Designing a minibinder against an Imm26 family immunity protein

The surface this binder covers on its target, an Imm26 family immunity protein from Alphaproteobacteria, combines a leucine-rich loop, strands bearing hydrophobic and basic side chains, and a glycine-containing loop that leads into a helix. The 93-residue minibinder meets it mainly with its first two helices and the loop after the second.

Target sequence: MTKHSLPNGTVFLVPLKPDGFARGVIARSSPDGEIRFGYFIGPRIVQTADARHAAPKAEQAILMLRFGDQRLLKGTWPIIGLLPNWNPAEWPMVDHVRRDPLGLLKPLLVRYDDNDPEKIVSFEKLEHDLDLPTEGFAGSGYVENVLSSLLK

Starting binder sequence: ANEFFKYYIKKAREIDDPNKVKKSLKAMIYDQLKQESDDDDVDYSELDELFSEIEELDEEEFDEFLEKLEELDESILQNALDLIRLIRKILKQ

Folding the sequences together gives this model.
């Protein structure tokens, strides 16, 4: 039942430190809802009423991550609406890069299925890094901390 | 995710510098544990304990350790905590 209440195109708020919010958009979901792909959008919003003023656009995203929906289900990340006329082509499932933090191995380009953010369809060794999201699964604390840092 | 880990282990076994590989593996798991955390404070104490044991492995023992990691079933390597649990299990053998 709760998984049916989080369709792609859902818009939500992520509380930031020390205050305010960022907006998030669910762009893709695994079949069981355990993994979502999200666009996270600035600027920092002080009042929740301001969050509904203009619909978010994908090009406004400052962060894109695969993440778990536990705080959406609990209400800690409030849901504020659903994008009208949802078109997944406007919110692509982008390629990711897995990086070796000490640089021992070349970066790895990770391509996901267009619809399922849990399903990797290919890997490719890169000669040089690319400006793409870091591959991995983001916990809600990580998302809040990174967004808080990016949206000073 | 798990496919990157298997790729990493396969390539790591080709590197003739076990100490660099140990450090890189530790850093990779640290980053993954941090990224996956729902909490502000990440507890690294178990990872630190495991890597103090891994640092004591000689070259042959470490290669055997990497071989066991490479043989793990991808379906059970879903997150950093599962990986840490499996590493502890391997080190007890």
């Amino acid at each position: 039942m709760t998984k049916h209440s989080l369709p792609n195109g859902t818009v939500f708020l992520v509380p930031l430190k020390p205050d305010g919010f960022a907006r998030g958009v669910i762009a893709r979901s695994s079949p069981d809802g355990e993994i979502r792909f999200g666009y996270f959008i600035g600027p920092r919003i002080v009042q929740t009423a301001d969050a509904r003023h203009a619909a978010p656009k994908a090009e406004q995203a400052i962060l894109m991550l695969r993440f778990g929906d536990q705080r959406l289900l609990k209400g800690t990340w409030p849901i504020i609406g659903l994008l009208p006329n949802w078109n997944p082509a406007e919110w692509p499932m982008v390629d990711h890069v897995r990086r070796d933090p000490l640089g021992l191995l070349k970066p790895l380009l990770v391509r996901y299925d267009d619809n399922d953010p849990e399903k990797i369809v290919s890997f490719e060794k890169l000669e040089h890094d690319l400006d793409l999201p870091t591959e991995g699964f983001a916990g809600s604390g990580y998302v809040e901390n990174v967004l808080s840092s990016l949206l000073k | 995710a798990n496919e990157f880990f298997k790729y990493y282990i396969k390539k790591a076994r080709e590197i003739d510098d076990p100490n660099k590989v140990k450090k890189s593996l530790k850093a990779m798991i640290y980053d993954q544990l941090k990224q996956e955390s729902d909490d502000d404070d990440v507890d690294y104490s178990e990872l630190d304990e495991l890597f103090s044991e891994i640092e004591e492995l000689d070259e042959e023992e470490f290669d055997e350790f990497l071989e066991k990691l490479e043989e793990l079933d991808e379906s059970i390597l879903q997150n950093a905590l599962d990986l840490i649990r499996l590493i502890r299990k391997i080190l007890k053998q």

All structures and binding outcomes here are computed predictions, and none comes from an experiment. Each design is compared with the parent sequence, the best one found up to that point.

The first design, K23R, ranks about level with the starting sequence. Lys23, in the binder's second helix, only grazes the target's Leu102, and arginine does the same. Exchanging one long, positive side chain for another adds no contact, and the lysine stays.

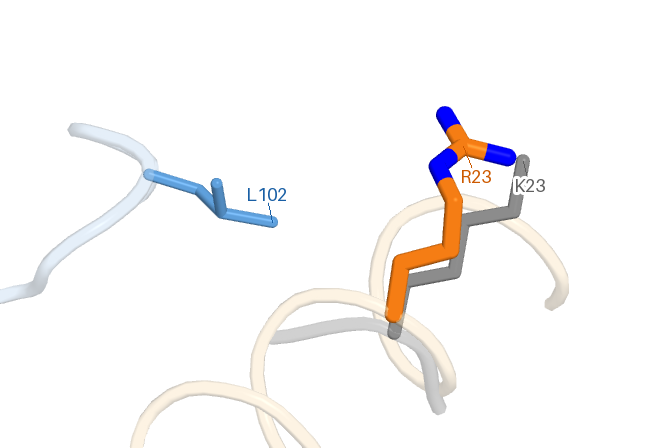
K23R beside the target's Leu102, with the old side chain in gray, the new one in orange and the target's residues in blue. In every panel, a dashed line is a polar contact in that particular model; the text follows the consensus of the predictions, so the two can differ.

K11E is predicted to bind more tightly. In the binder's first helix, Lys11 rests against the target's Leu105. Glutamate preserves that contact and adds a salt bridge to the target's Lys125. The gain probably comes from offering this positive residue an opposite charge in place of a like one. This design becomes the parent sequence.

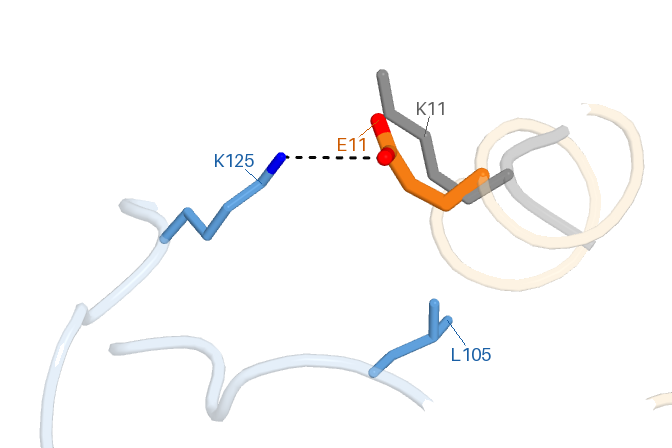
K11E with the target's Leu105 and Lys125.

A12L, at the next position along the helix, outperforms the parent sequence in silico. Alanine has no steady contact with the target, whereas leucine reaches the target's Leu105. The larger nonpolar side chain plausibly shields more of that leucine from water. The change is carried forward.

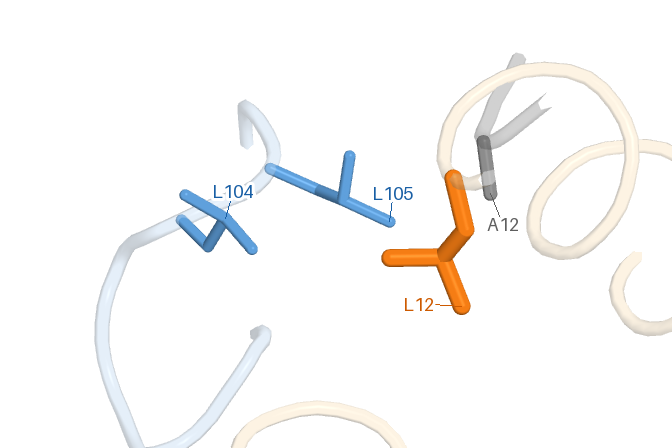
A12L with the target's Leu104 and Leu105.

With K34R, predicted binding is essentially unchanged. Lysine and arginine at this second-helix position both just brush the target's Tyr142, so the guanidinium group seems to find nothing new to hold. The binder's Gln35 loses contact with the target's Ala138 at no evident cost, and the change is not kept.

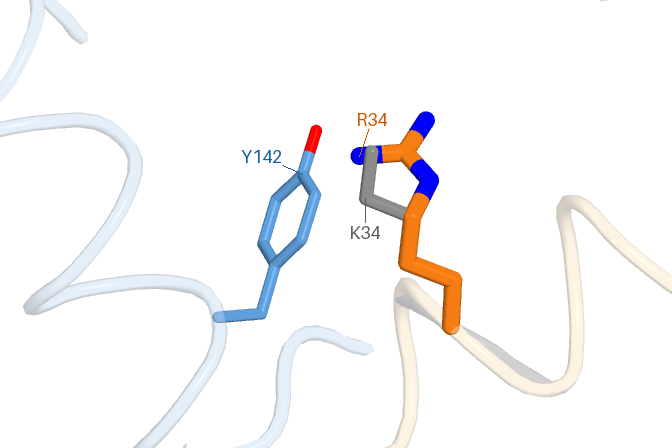
K34R beside the target's Tyr142.

E36Q is expected to hurt. Glu36, at the end of the binder's second helix, lies against the target's Phe137, while the similarly sized but neutral glutamine only skims Phe137 and nearby Gly139. The binder's Tyr7 gains contact with the target's Lys125, but its Tyr8 parts from the target's Arg98 and Leu108, and its Met28 from the target's Asp100. Removing the charge may shift how the helices sit. Glutamate is retained.

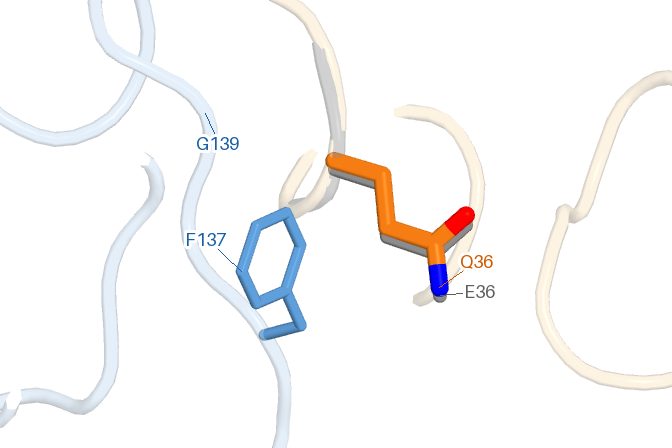
E36Q with the target's Phe137 and Gly139.

The charge reversal K34E ranks alongside the parent sequence and is set aside. Glutamate makes the same glancing contact with the target's Tyr142 as lysine, although the binder's Glu3 loses contact with the target's Phe123. Since lysine, arginine and glutamate fare alike, charge appears to matter little here.

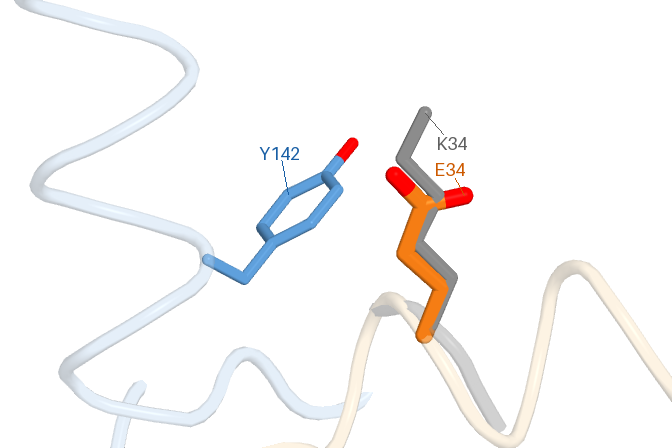
K34E beside the target's Tyr142.

D38Q makes no appreciable difference to predicted binding. Asp38, in the loop after the binder's second helix, hydrogen bonds through its backbone to the target's Arg71 and Gly141, and through its side chain to the backbone of the target's Ser140. Glutamine preserves these bonds and also leans on the target's Gly139, an addition that seems to be worth little. Aspartate stays.

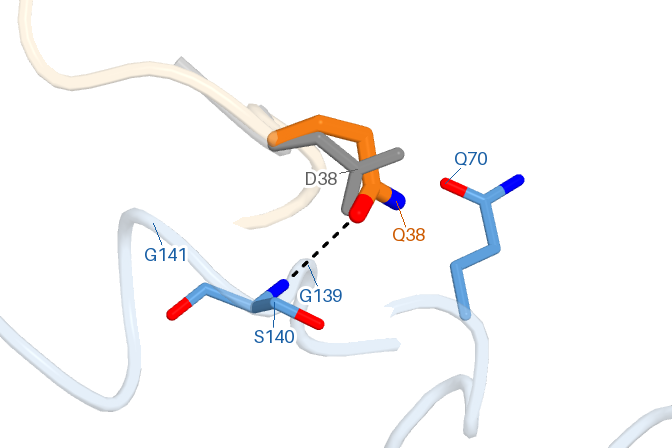
D38Q with the target's Gln70, Gly139, Ser140 and Gly141.

D38T also leaves the ranking about where it is, and is not adopted. The short, branched threonine gives up the bond to the target's Ser140 but keeps those to Arg71 and Gly141. All three residues tried share these backbone bonds, which suggests that the main chain does most of the work at this position.

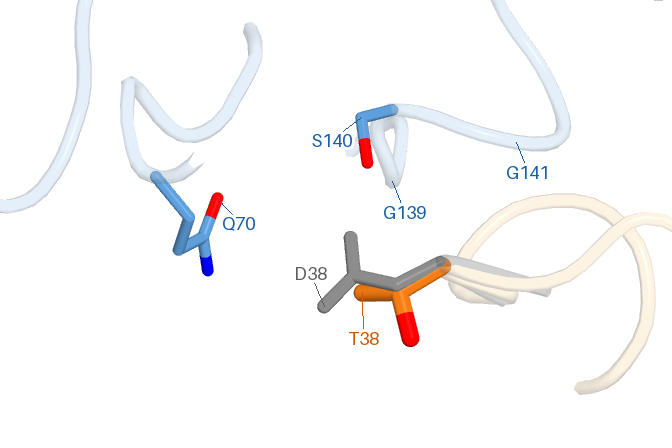
D38T with the target's Gln70, Gly139, Ser140 and Gly141.

The F4L design is expected to be a stronger binder. Phe4, early in the binder's first helix, sits among the target's Leu108, Val110, Ile120, Phe123 and Glu135, and leucine keeps all but Leu108. The binder's Tyr8 gains a hydrogen bond to the backbone of the target's Lys106, and its Met28 reaches the target's Leu105, while its Gln32 loses a hydrogen bond to the target's Arg98. A smaller hydrophobic side chain may let both helices settle more favorably. Leu4 joins Glu11 and Leu12 in the parent sequence.

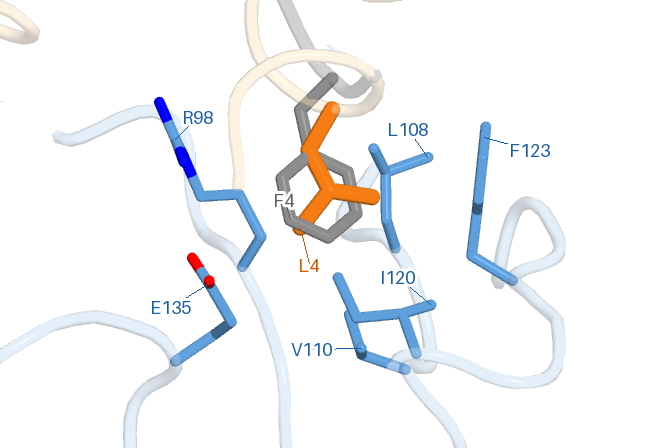
F4L with the target's Arg98, Leu108, Val110, Ile120, Phe123 and Glu135.

N2L performs much like the parent sequence in silico. Neither asparagine nor leucine at this first-helix position has a lasting contact with the target, so the added hydrophobic surface presumably has no partner. The change is dropped.

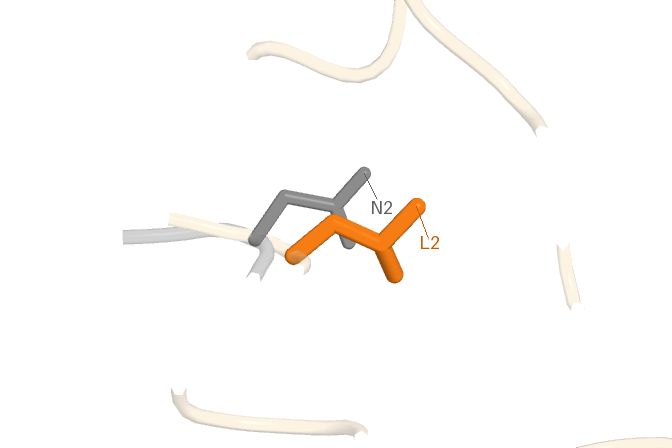
N2L, with no target residue close enough to be drawn.

E3N ranks lower and is discarded. Glu3, in the binder's first helix, lies against the target's Phe123, which the shorter, neutral asparagine hardly reaches. The binder also loses the contacts of Leu4 with the target's Ile120 and of Met28 with the target's Asp100, along with Tyr8's bond to the target's Lys106. Glutamate's length may help seat this end of the helix, though its charge could matter too.

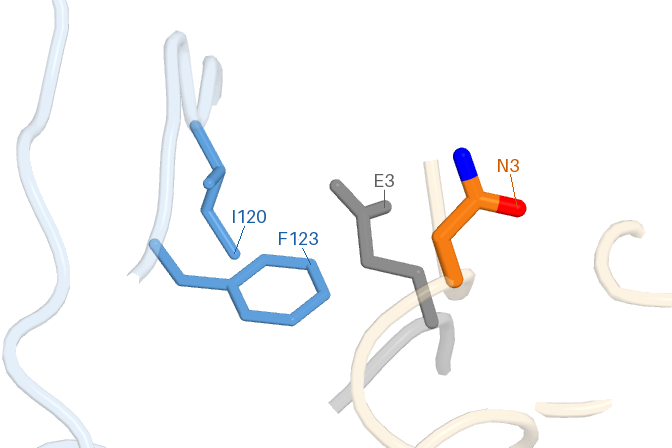
E3N with the target's Ile120 and Phe123.

A27F is predicted to bind more weakly. Alanine in the second helix already meets the target's Pro101 and Leu102, and the much larger ring finds only the same partners. Elsewhere, the binder's Tyr8, Ile15 and Lys23 gain contacts with the target's Asp100, Leu105 and Leu102, respectively. However, Tyr8 loses its hydrogen bond and packing with the target's Arg98, and the binder's Glu3 leaves the target's Phe123. The bulk may push the binder into a poorer fit, and alanine stays.

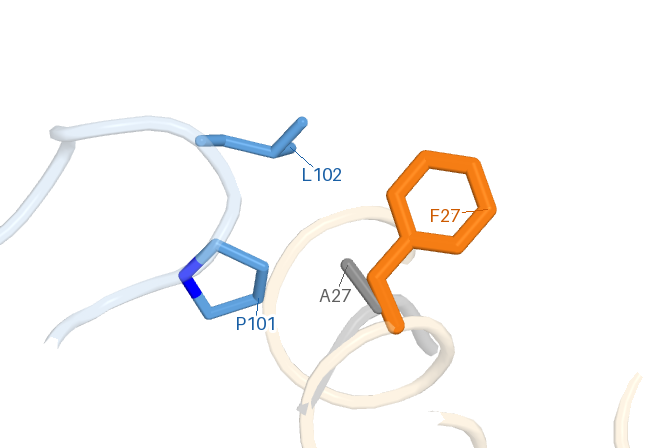
A27F with the target's Pro101 and Leu102.

E11D underperforms in silico. Aspartate keeps both the contact with the target's Leu105 and the salt bridge to its Lys125, so the local contacts do not explain the result. Nearby, the binder's Tyr8 loses its bonds to the target backbone at Arg98 and Lys106 and its contact with Leu108. Making the bridge with a shorter side chain may pull the first helix out of position. The parent sequence keeps Glu11.

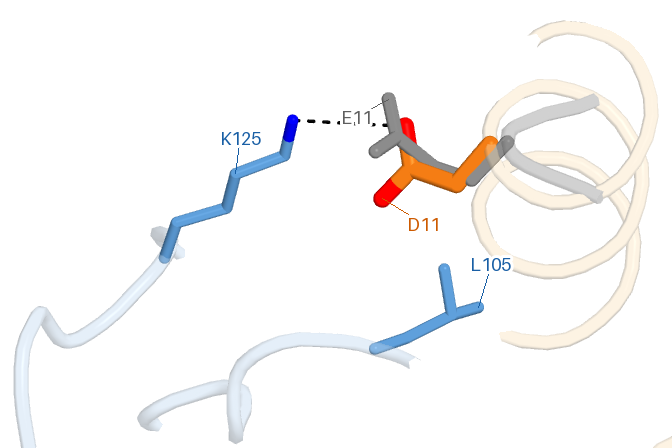
E11D with the target's Leu105 and Lys125.

I15M is expected to give a weaker binder and is not kept. Ile15, in the loop between the binder's first two helices, nestles against the target's Leu104, whereas methionine only grazes Leu104 and Leu105. The binder's Ser24 also loses its packing against the target's Leu104, and its Met28 parts from the target's Asp100 and Leu105. Branched isoleucine probably braces this target loop better than flexible methionine.

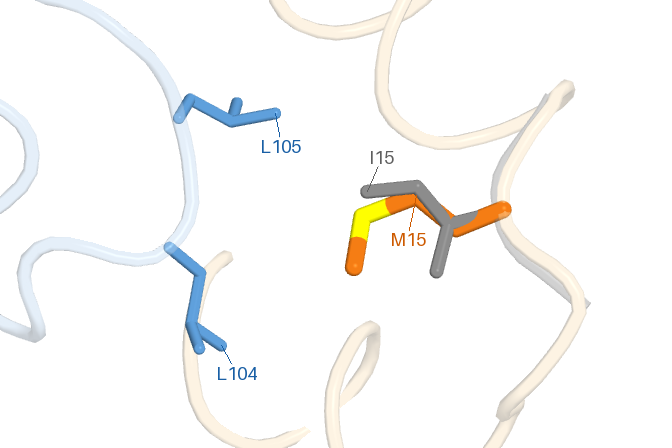
I15M with the target's Leu104 and Leu105.

E36Q, now made in a parent sequence carrying Leu4, again ranks lower and is rejected. This time glutamine stays against the target's Phe137, but the binder's Leu4 loses the target's Ile120, and its Tyr8 loses both bond and packing with the target's Arg98. Losing Phe137 therefore cannot explain both outcomes. The common thread is a disturbance at Tyr8, though the contacts do not show how the missing charge would cause it.

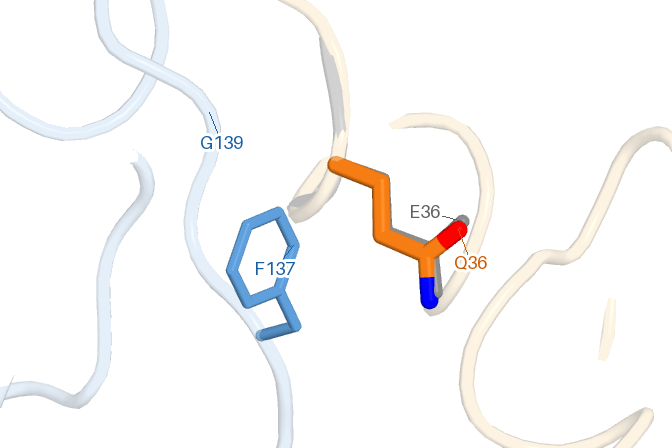
E36Q with the target's Phe137 and Gly139.

The best design overall is F4L+K11E+A12L. It ranks far higher than the starting sequence, and its interface is predicted with confidence.

Final binder sequence: ANELFKYYIKELREIDDPNKVKKSLKAMIYDQLKQESDDDDVDYSELDELFSEIEELDEEEFDEFLEKLEELDESILQNALDLIRLIRKILKQ

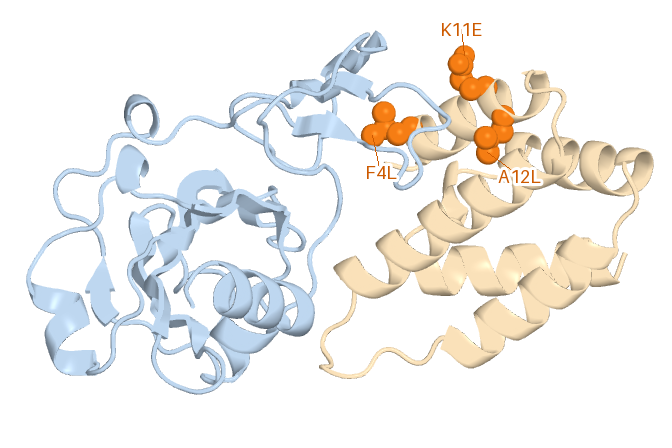
The final complex, with the target in pale blue, the binder in pale orange and the side chains changed by F4L+K11E+A12L as orange spheres.

Against this target, the predictions favor a first helix with leucine at position 4 for the patch around the target's Val110, Ile120 and Phe123, glutamate at 11 for its Lys125, and leucine at 12 for its Leu105. The binder's Tyr8 is never changed itself, but it loses contacts in every design that ranks lower, so its ring packing and hydrogen bonds to the target backbone look worth protecting.

The predictions also favor keeping the binder's glutamates at 3 and 36 against the target's phenylalanines, and branched Ile15 and small Ala27 against the leucine-rich loop. Binder residues 35, 37 and 38 hold the target from Gly139 to Tyr142 through backbone hydrogen bonds, and the side chains tried at 2, 23, 34 and 38 make little difference. The changes to avoid, by these predictions, are shortening the side chain at 3 or 11, making 15 more flexible, adding an aromatic ring at 27 and neutralizing 36.